# Designing a minibinder for a GYD domain-containing protein

The target is a GYD domain-containing protein from Rhodospirillaceae.

Target sequence: MSKYVFIAKYSIDAIKGMISSPQDRKDAIGKLLSAAGMSMTDCFFSPSSARVVLIAEGPAKARDALVMMIMASGSFDLDSEVIDIVDSDEFIDCMKQAGQLVSAYKAAGQ

Starting binder sequence: SLSKEELKEAEEEAQAKRLMKLFFEAMGIDDKEKEKMAAKIALRMMRFLEENGYDNVSKKELHEEYFKIKAEVEEEAQ

The two are predicted to dock like this:
């Protein structure tokens, strides 16, 4: 189980459709994520950049499936991204591990 | 009767269709033909990633494969 940020840019046609029929889409997005085996932490929309930002948790296969569906739907620009993320406690643990590897490398090089 | 491989492929196809239906509902799009084509594209893209690994495929390669698959699916629909 890992945590991700999905950033997807709506196509012009998708924006036109949302202007014509404004709806709260957060619940529907949450149902989609749940069906894909993910749990939605939050969902944000950027009107200035025409993007939706999803924070969700799930297995890597679910992440991949969602990215492919975003691309295949025709409703988003191909300039969509997914970024693996950790919380601050996990990040500290990563930095401690990196420090141990740096120390081991220096010792082996000596 | 279907082989284990044929059953797996049928299950993957069924799941792709179900998820794309939910995706189109979330987007507010009511276009069954576009939904069917999108499900086919998504399934083939997933198989491409499974064969190559997400981390081993550049963004450029992914986009090139997307356009190739999209063209193939569109050709088959004619």
């Amino acid at each position: 189980m890992s945590k991700y940020v999905f950033i997807a840019k709506y196509s012009i046609d998708a924006i036109k459709g949302m202007i014509s029929s404004p709806q709260d889409r957060k619940d529907a997005i949450g149902k989609l994520l749940s069906a894909a085996g993910m749990s939605m932490t939050d969902c944000f929309f950027s009107p200035s950049s025409a993007r939706v930002v999803l924070i969700a948790e799930g297995p890597a296969k679910a992440r991949d499936a969602l990215v492919m569906m975003i691309m295949a739907s025709g409703s988003f620009d191909l300039d969509s991204e997914v970024i693996d993320i950790v919380d601050s406690d996990e990040f500290i643990d990563c930095m401690k591990q990196a420090g141990q590897l740096v120390s081991a490398y220096k010792a082996a090089g000596q | 009767s279907l082989s284990k491989e044929e059953l797996k492929e049928a299950e993957e196809e069924a799941q792709a269709k179900r998820l794309m239906k939910l995706f189109f509902e979330a987007m507010g799009i009511d276009d069954k033909e576009k939904e069917k084509m999108a499900a086919k594209i998504a399934l083939r893209m997933m198989r491409f990633l499974e064969e190559n690994g997400y981390d081993n495929v550049s963004k450029k390669e992914l986009h090139e494969e997307y356009f190739k698959i999209k063209a193939e699916v569109e050709e088959e629909a004619q």

Every structure and outcome here is a model's prediction, not an experimental measurement.

## Contacts along the three binder helices

Step 1. Does M27L+A39I+F67H make the binder stick better to the target?

Prediction: No, it binds worse, so the starting design remains the parent sequence. In binder helix 1, L27 keeps methionine's contacts with target Y10 and F76 but loses the backbone hydrogen bond to target R25. H67 still meets target L78, and position 39 makes no lasting contact. Binder E50 also loses its salt bridge to target K61.

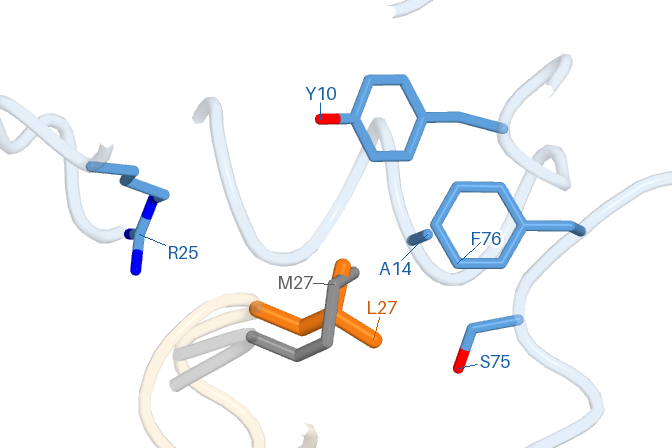
M27L beside target Y10, R25 and F76, with the old side chain gray, the new one orange and target residues blue. Dashes in these pictures mark polar contacts in a single prediction; the text goes by what most predictions agree on, which may be fewer bonds.

Step 2. Assume F23Y+M45Q+L62R is introduced. Is binding expected to drop?

Prediction: Yes, steeply. Binder F23 sits among target L32, M69, I70, S73 and F76. Tyrosine hydrogen-bonds to target S73 and S75 but gives up M69, I70 and F76. Q45 in helix 2 and R62 in helix 3 largely release target M71. Polar groups probably suit these oily surfaces poorly.

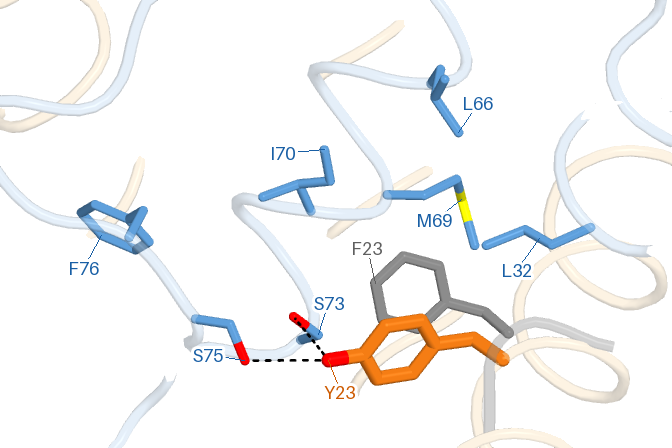
F23Y among target L32, M69, I70, S73, S75 and F76.

Step 3. Is binding lost with M27L+I41R+Y54R?

Prediction: No, it is preserved, and the parent sequence stays. L27 keeps the bond to target R25 this time, and R41 adds a hydrogen bond to the backbone of target A72. In a binder loop, R54 forms a salt bridge with target D64 but lies near the positive target R63, which may cancel the benefit.

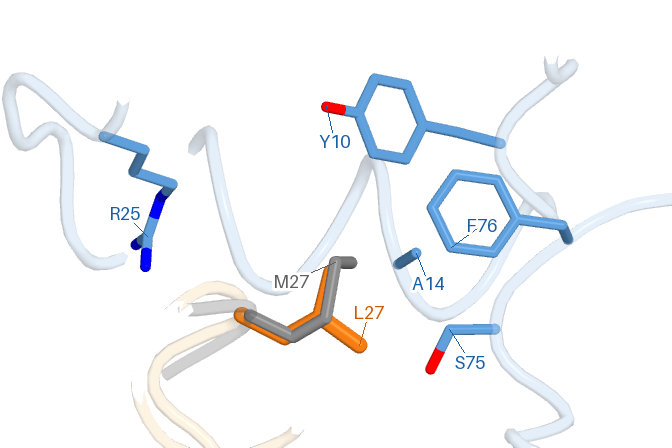
M27L near target Y10, R25, S75 and F76.

Step 4. Would A39V+Y54R+H63I bind better or worse than the parent sequence?

Prediction: Neither; it is about the same and is not kept. R54 again pairs with target D64, while V39 stays off the target. I63 loses histidine's hydrogen bond to the backbone of target L78, suggesting that this bond is dispensable or offset by other gains.

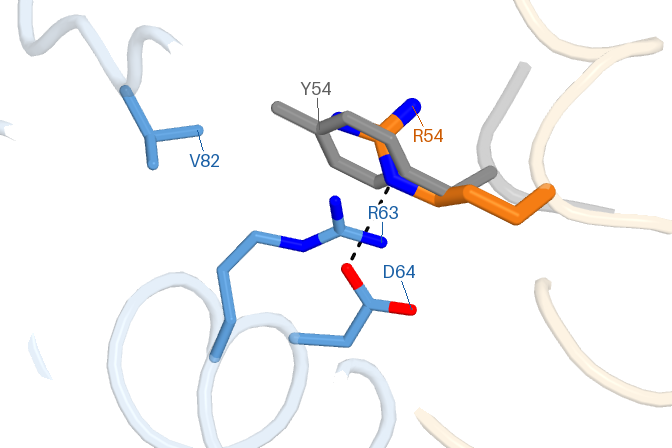
Y54R beside target R63 and D64.

Step 5. Is M20I+F24D+Y54F affinity-enhancing, affinity-reducing or affinity-neutral?

Prediction: Strongly affinity-reducing. The model cannot place the binder reliably, so the new contacts are unknown. In the parent sequence, M20, F24 and Y54 rest against target M69, S73 and D64 respectively. Putting a charge in place of the F24 ring is one plausible cost.

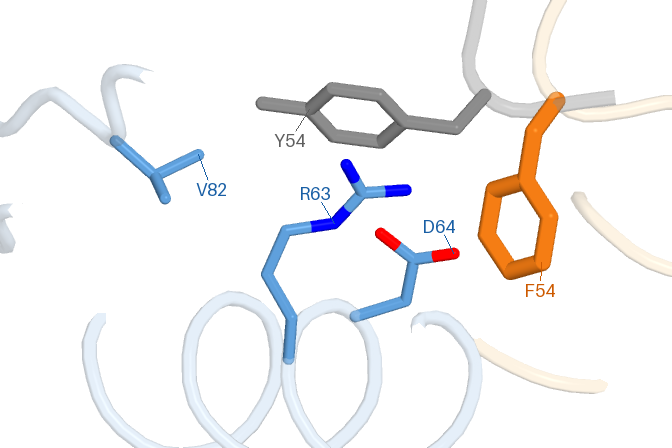
Y54F with target R63 and D64.

Step 6. Does F24L+L49Y+E50Q improve binding?

Prediction: No, it makes binding much worse. L24 only grazes target S73, and neutral Q50 cannot keep the salt bridge to target K61. Y49 retains target M68 and reaches target D64, apparently too little to compensate.

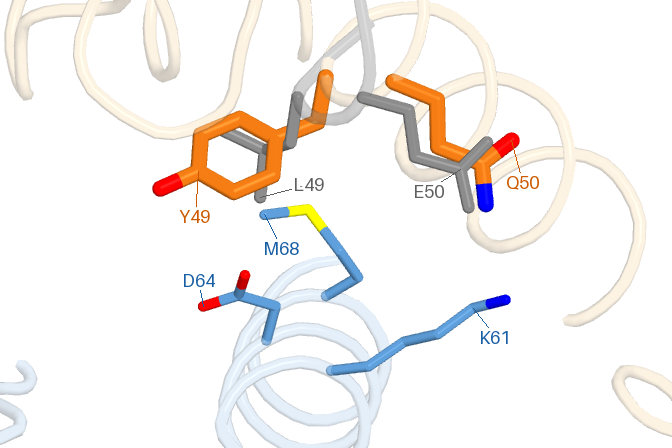
L49Y and E50Q near target K61, D64 and M68.

Step 7. With M20F+A26L+A38R, is binding expected to drop?

Prediction: Yes, sharply, and no dependable complex emerges. In the parent sequence, M20 touches target M69, A26 fits against target A28 and I29, and A38 lies just off target A72 and S73. All three replacements add bulk, so crowding is a reasonable guess.

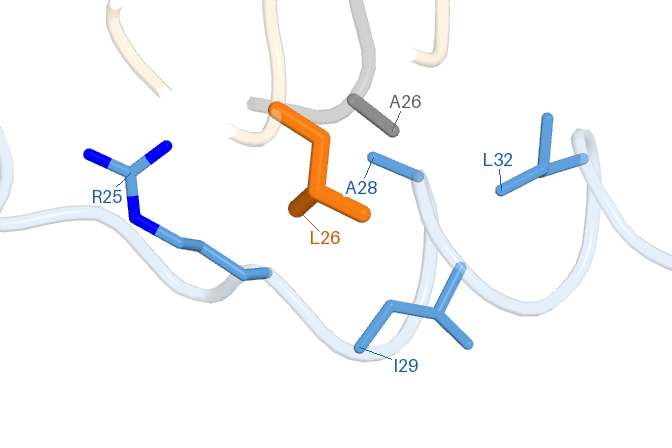
A26L with target R25, A28 and I29.

Step 8. Is binding lost with I41F+L49Y+F67Y?

Prediction: Yes, it declines. The new rings keep the old partners, target A72, M68 and L78 respectively, and gain none. Elsewhere, binder F24 leaves target S73 and binder L62 leaves target M68, so the larger side chains may disturb the fit.

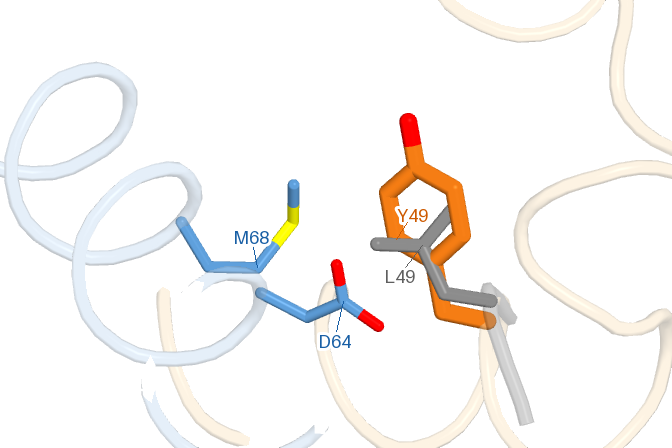
L49Y beside target D64 and M68.

Step 9. Would M27I+L62R+Y66K bind better or worse than the parent sequence?

Prediction: Worse. I27 loses target Y10 and R25, R62 loses target M68, and K66 loses target L78, although it hydrogen-bonds to the backbone of target M71. Reduced nonpolar coverage is a likely cause.

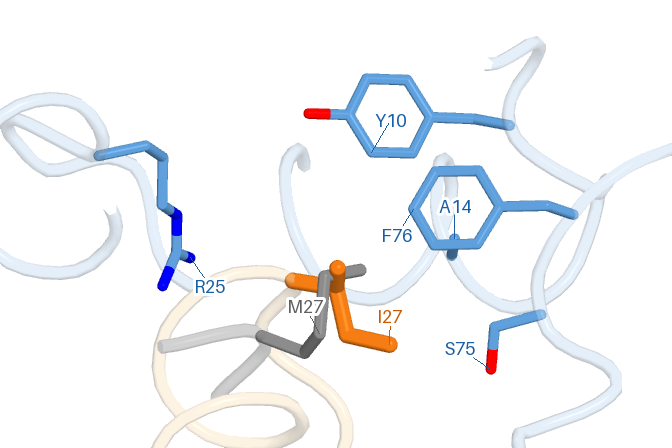
M27I near target Y10, R25 and F76.

## The surface around target M69 and M71

Step 10. Is M20G+F23L+L62V affinity-enhancing, affinity-reducing or affinity-neutral?

Prediction: Affinity-enhancing, and this becomes the parent sequence. L23 keeps all of phenylalanine's partners, G20 nearly lets go of target M69, and V62 holds target M71 but not M68. Binder L19 gains target L32, and binder Q15 hydrogen-bonds to the backbone of target A35. Smaller side chains may let helix 1 settle more snugly, though no single replacement can take the credit.

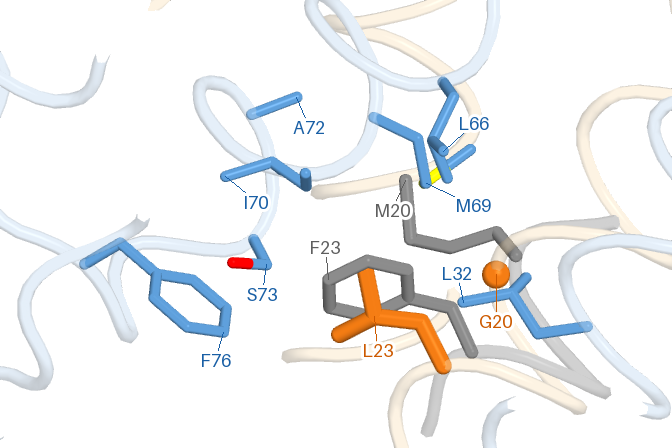
F23L and M20G by target L32, M69, I70, S73 and F76.

Step 11. Does L19F+A38D+V62L make the binder stick better?

Prediction: No, binding is far worse, with no reliable docking. Binder L19 normally nestles among target L32, A35, A36 and M69, where a ring may not fit. D38 could bring an unpaired charge near target M69 and A72, while L62 restores the starting residue.

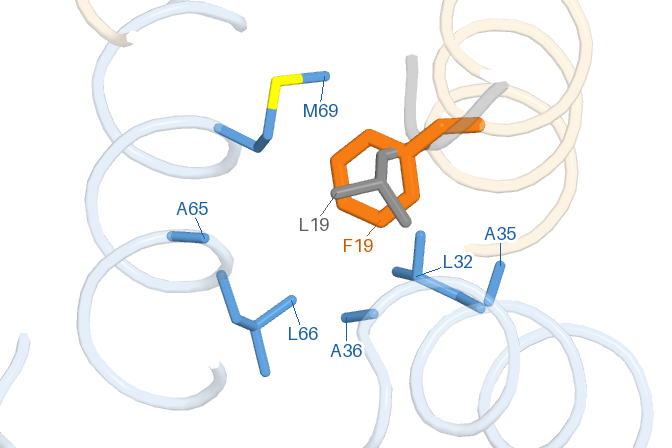
L19F with target L32, A35, A36 and M69.

Step 12. Assume L22S+L23F+I29L is introduced. Is binding expected to drop?

Prediction: Yes, heavily, and the binder's placement becomes uncertain. Serine removes the nonpolar side chain that covered target L32, and phenylalanine returns bulk to the neighboring position. Both may weaken the grip of helix 1. Binder I29, in a loop, only skims target S75 in the parent sequence.

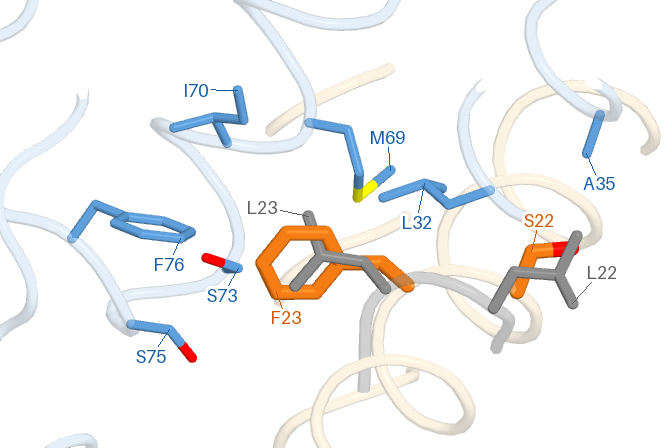
L23F and L22S with target L32, M69 and F76.

Step 13. Is binding lost with A16V+A39L+H63W?

Prediction: Yes, it declines greatly. V16 contacts target M69 more fully, W63 adds target M71 and D77 to L78, and L39 has no stable partner. However, binder M46 loses target D64 and A65, and binder M27 loses its bond to target R25. The added bulk may shift the binder away from established contacts.

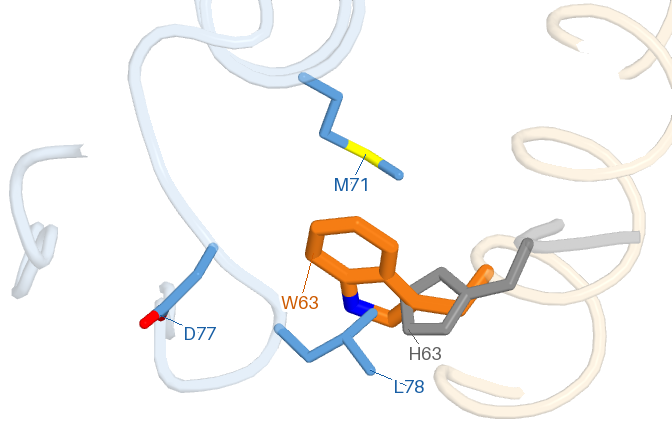
H63W beside target M71, D77 and L78.

Step 14. Would L23Y+A38N+M45Y bind better or worse than the parent sequence?

Prediction: Much worse. Y23 again hydrogen-bonds to target S73 and S75 and loses target F76, as does binder M27. N38 bonds to the backbone of target M69 and A72, and Y45 adds target M71. As in step 2, new hydrogen bonds do not seem to make up for disturbed packing around target F76.

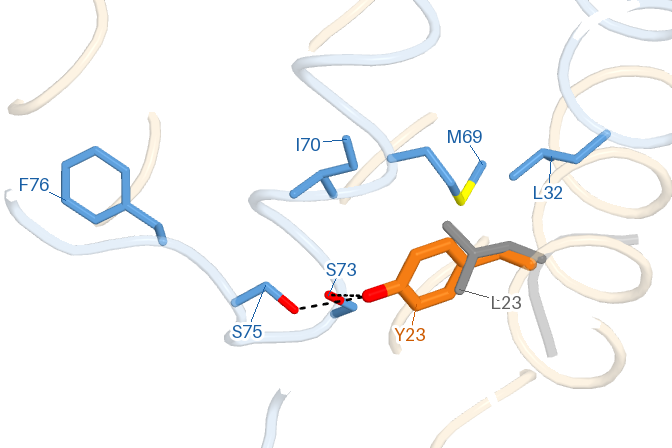
L23Y among target L32, M69, S73, S75 and F76.

## The interface edges and their neighboring helices

Step 15. Is M27L+M37L+Y54S affinity-enhancing, affinity-reducing or affinity-neutral?

Prediction: Affinity-enhancing, and all three replacements enter the parent sequence. S54 trades a ring lying against target D64 for a hydrogen bond, a good chemical match for a carboxylate. L27 keeps target Y10 and F76 but drops S75 and the R25 bond, while position 37 stays off the target. M27L also appears in a weaker and a level variant, so its own contribution is unclear.

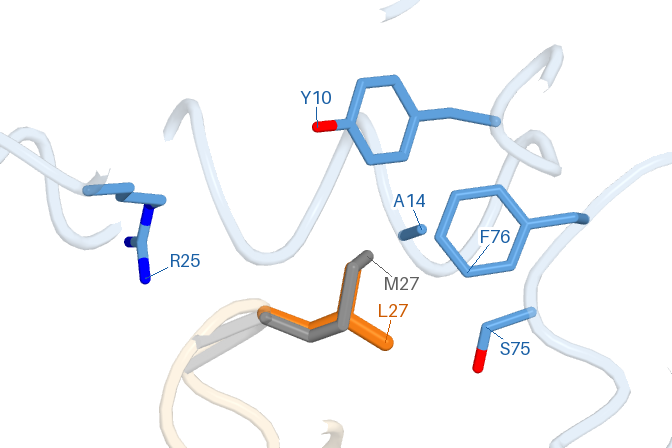
M27L beside target Y10, R25, S75 and F76.

Step 16. Does L19E+L27A+A42V improve binding?

Prediction: No, it makes binding far worse, and the model finds no convincing arrangement. Glutamate would put a charge into the nonpolar patch at target L32 and M69. A27 is probably too short to cover target Y10 and F76, and V42 may crowd target M69.

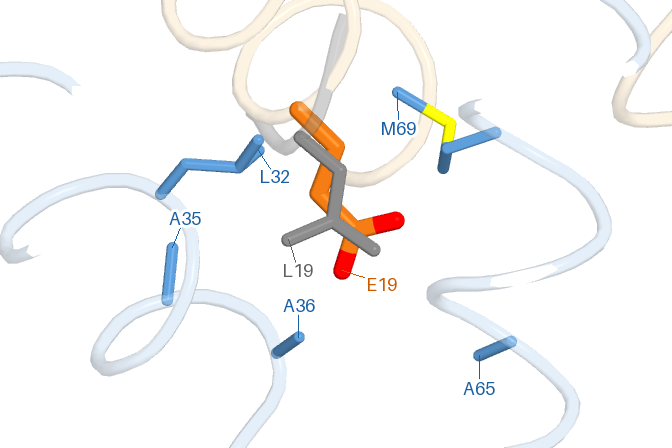
L19E with target L32, A35, A36 and M69.

Step 17. With G20A+L23F+V62A, is binding expected to drop?

Prediction: Yes, it drops. A20 touches target M69 and F23 gains target I70, but binder L19 loses target L32 and M69. A62 hardly reaches target M71. This fits the idea from step 10 that bulk at positions 20 and 23 keeps L19 from seating fully, although the shorter side chain at 62 may also contribute.

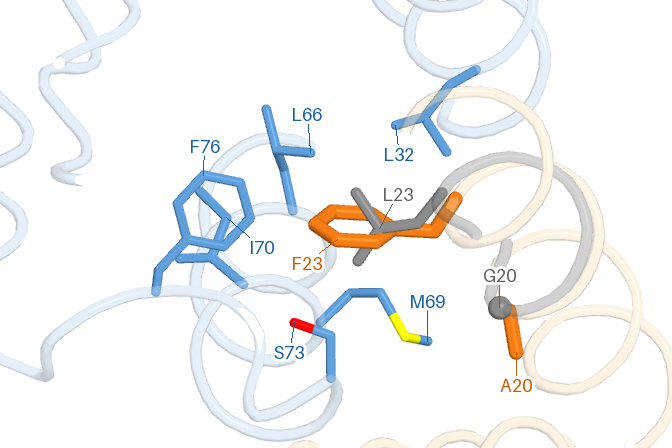
L23F and G20A near target L32, M69, I70 and F76.

Step 18. Is binding lost with F24L+Y66W+F67W?

Prediction: Yes, severely, and no trustworthy complex is modelled. In the parent sequence, F24 meets target S73, Y66 and F67 share target L78, and Y66 also hydrogen-bonds to the backbone of target M71. Adjacent tryptophans may be too large here, and F24L also features in the steep decline of step 6.

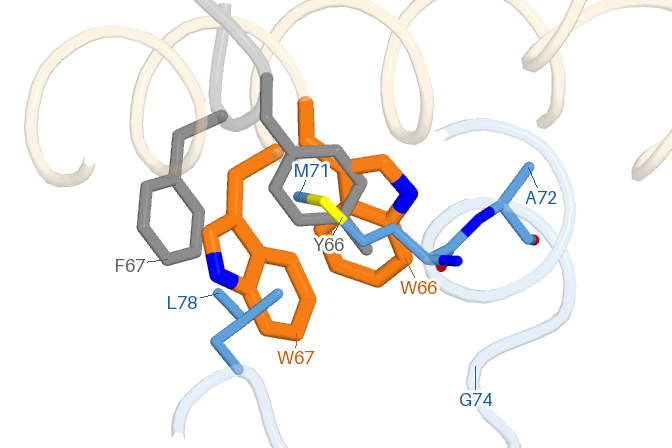
Y66W and F67W with target M71 and L78.

## What the target wants from a binder

The best design comes from step 15 and carries M20G+F23L+M27L+M37L+Y54S+L62V. It is predicted to bind far better than the starting design, with a confidently modelled interface.

Final binder sequence: SLSKEELKEAEEEAQAKRLGKLLFEALGIDDKEKEKLAAKIALRMMRFLEENGSDNVSKKEVHEEYFKIKAEVEEEAQ

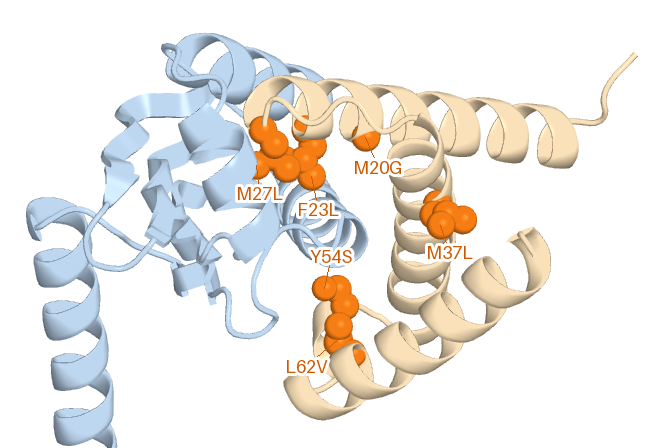
The final complex, with the target pale blue, the binder pale orange and side chains that differ from the start as orange spheres.

Because replacements come in groups, preferences at single positions remain inferences. The predictions favor a mostly nonpolar face of moderate bulk. In binder helix 1, leucines at 19, 22, 23 and 27 cover target L32, M69, F76 and Y10, with glycine at 20 leaving room and F24 against target S73.

In binder helix 2, small A42 sits by target M69, while M45, M46 and L49 cover target M68. In helix 3, V62 and Y66 hold target M71, and H63, Y66 and F67 surround target L78. Polar contacts suit the margins, where binder Q15, S54 and K59 meet the target's A35 backbone, D64 and E81 respectively.

The predictions disfavor designs with tyrosine at binder position 23, charge at 19, 24 or 62, larger residues at 19, 26, 38 or 49, or tryptophans in helix 3. They also disfavor those that trim 22 to serine, 24 to leucine or 27 to alanine. Above all, they favor keeping the nonpolar fit intact over adding hydrogen bonds at its expense.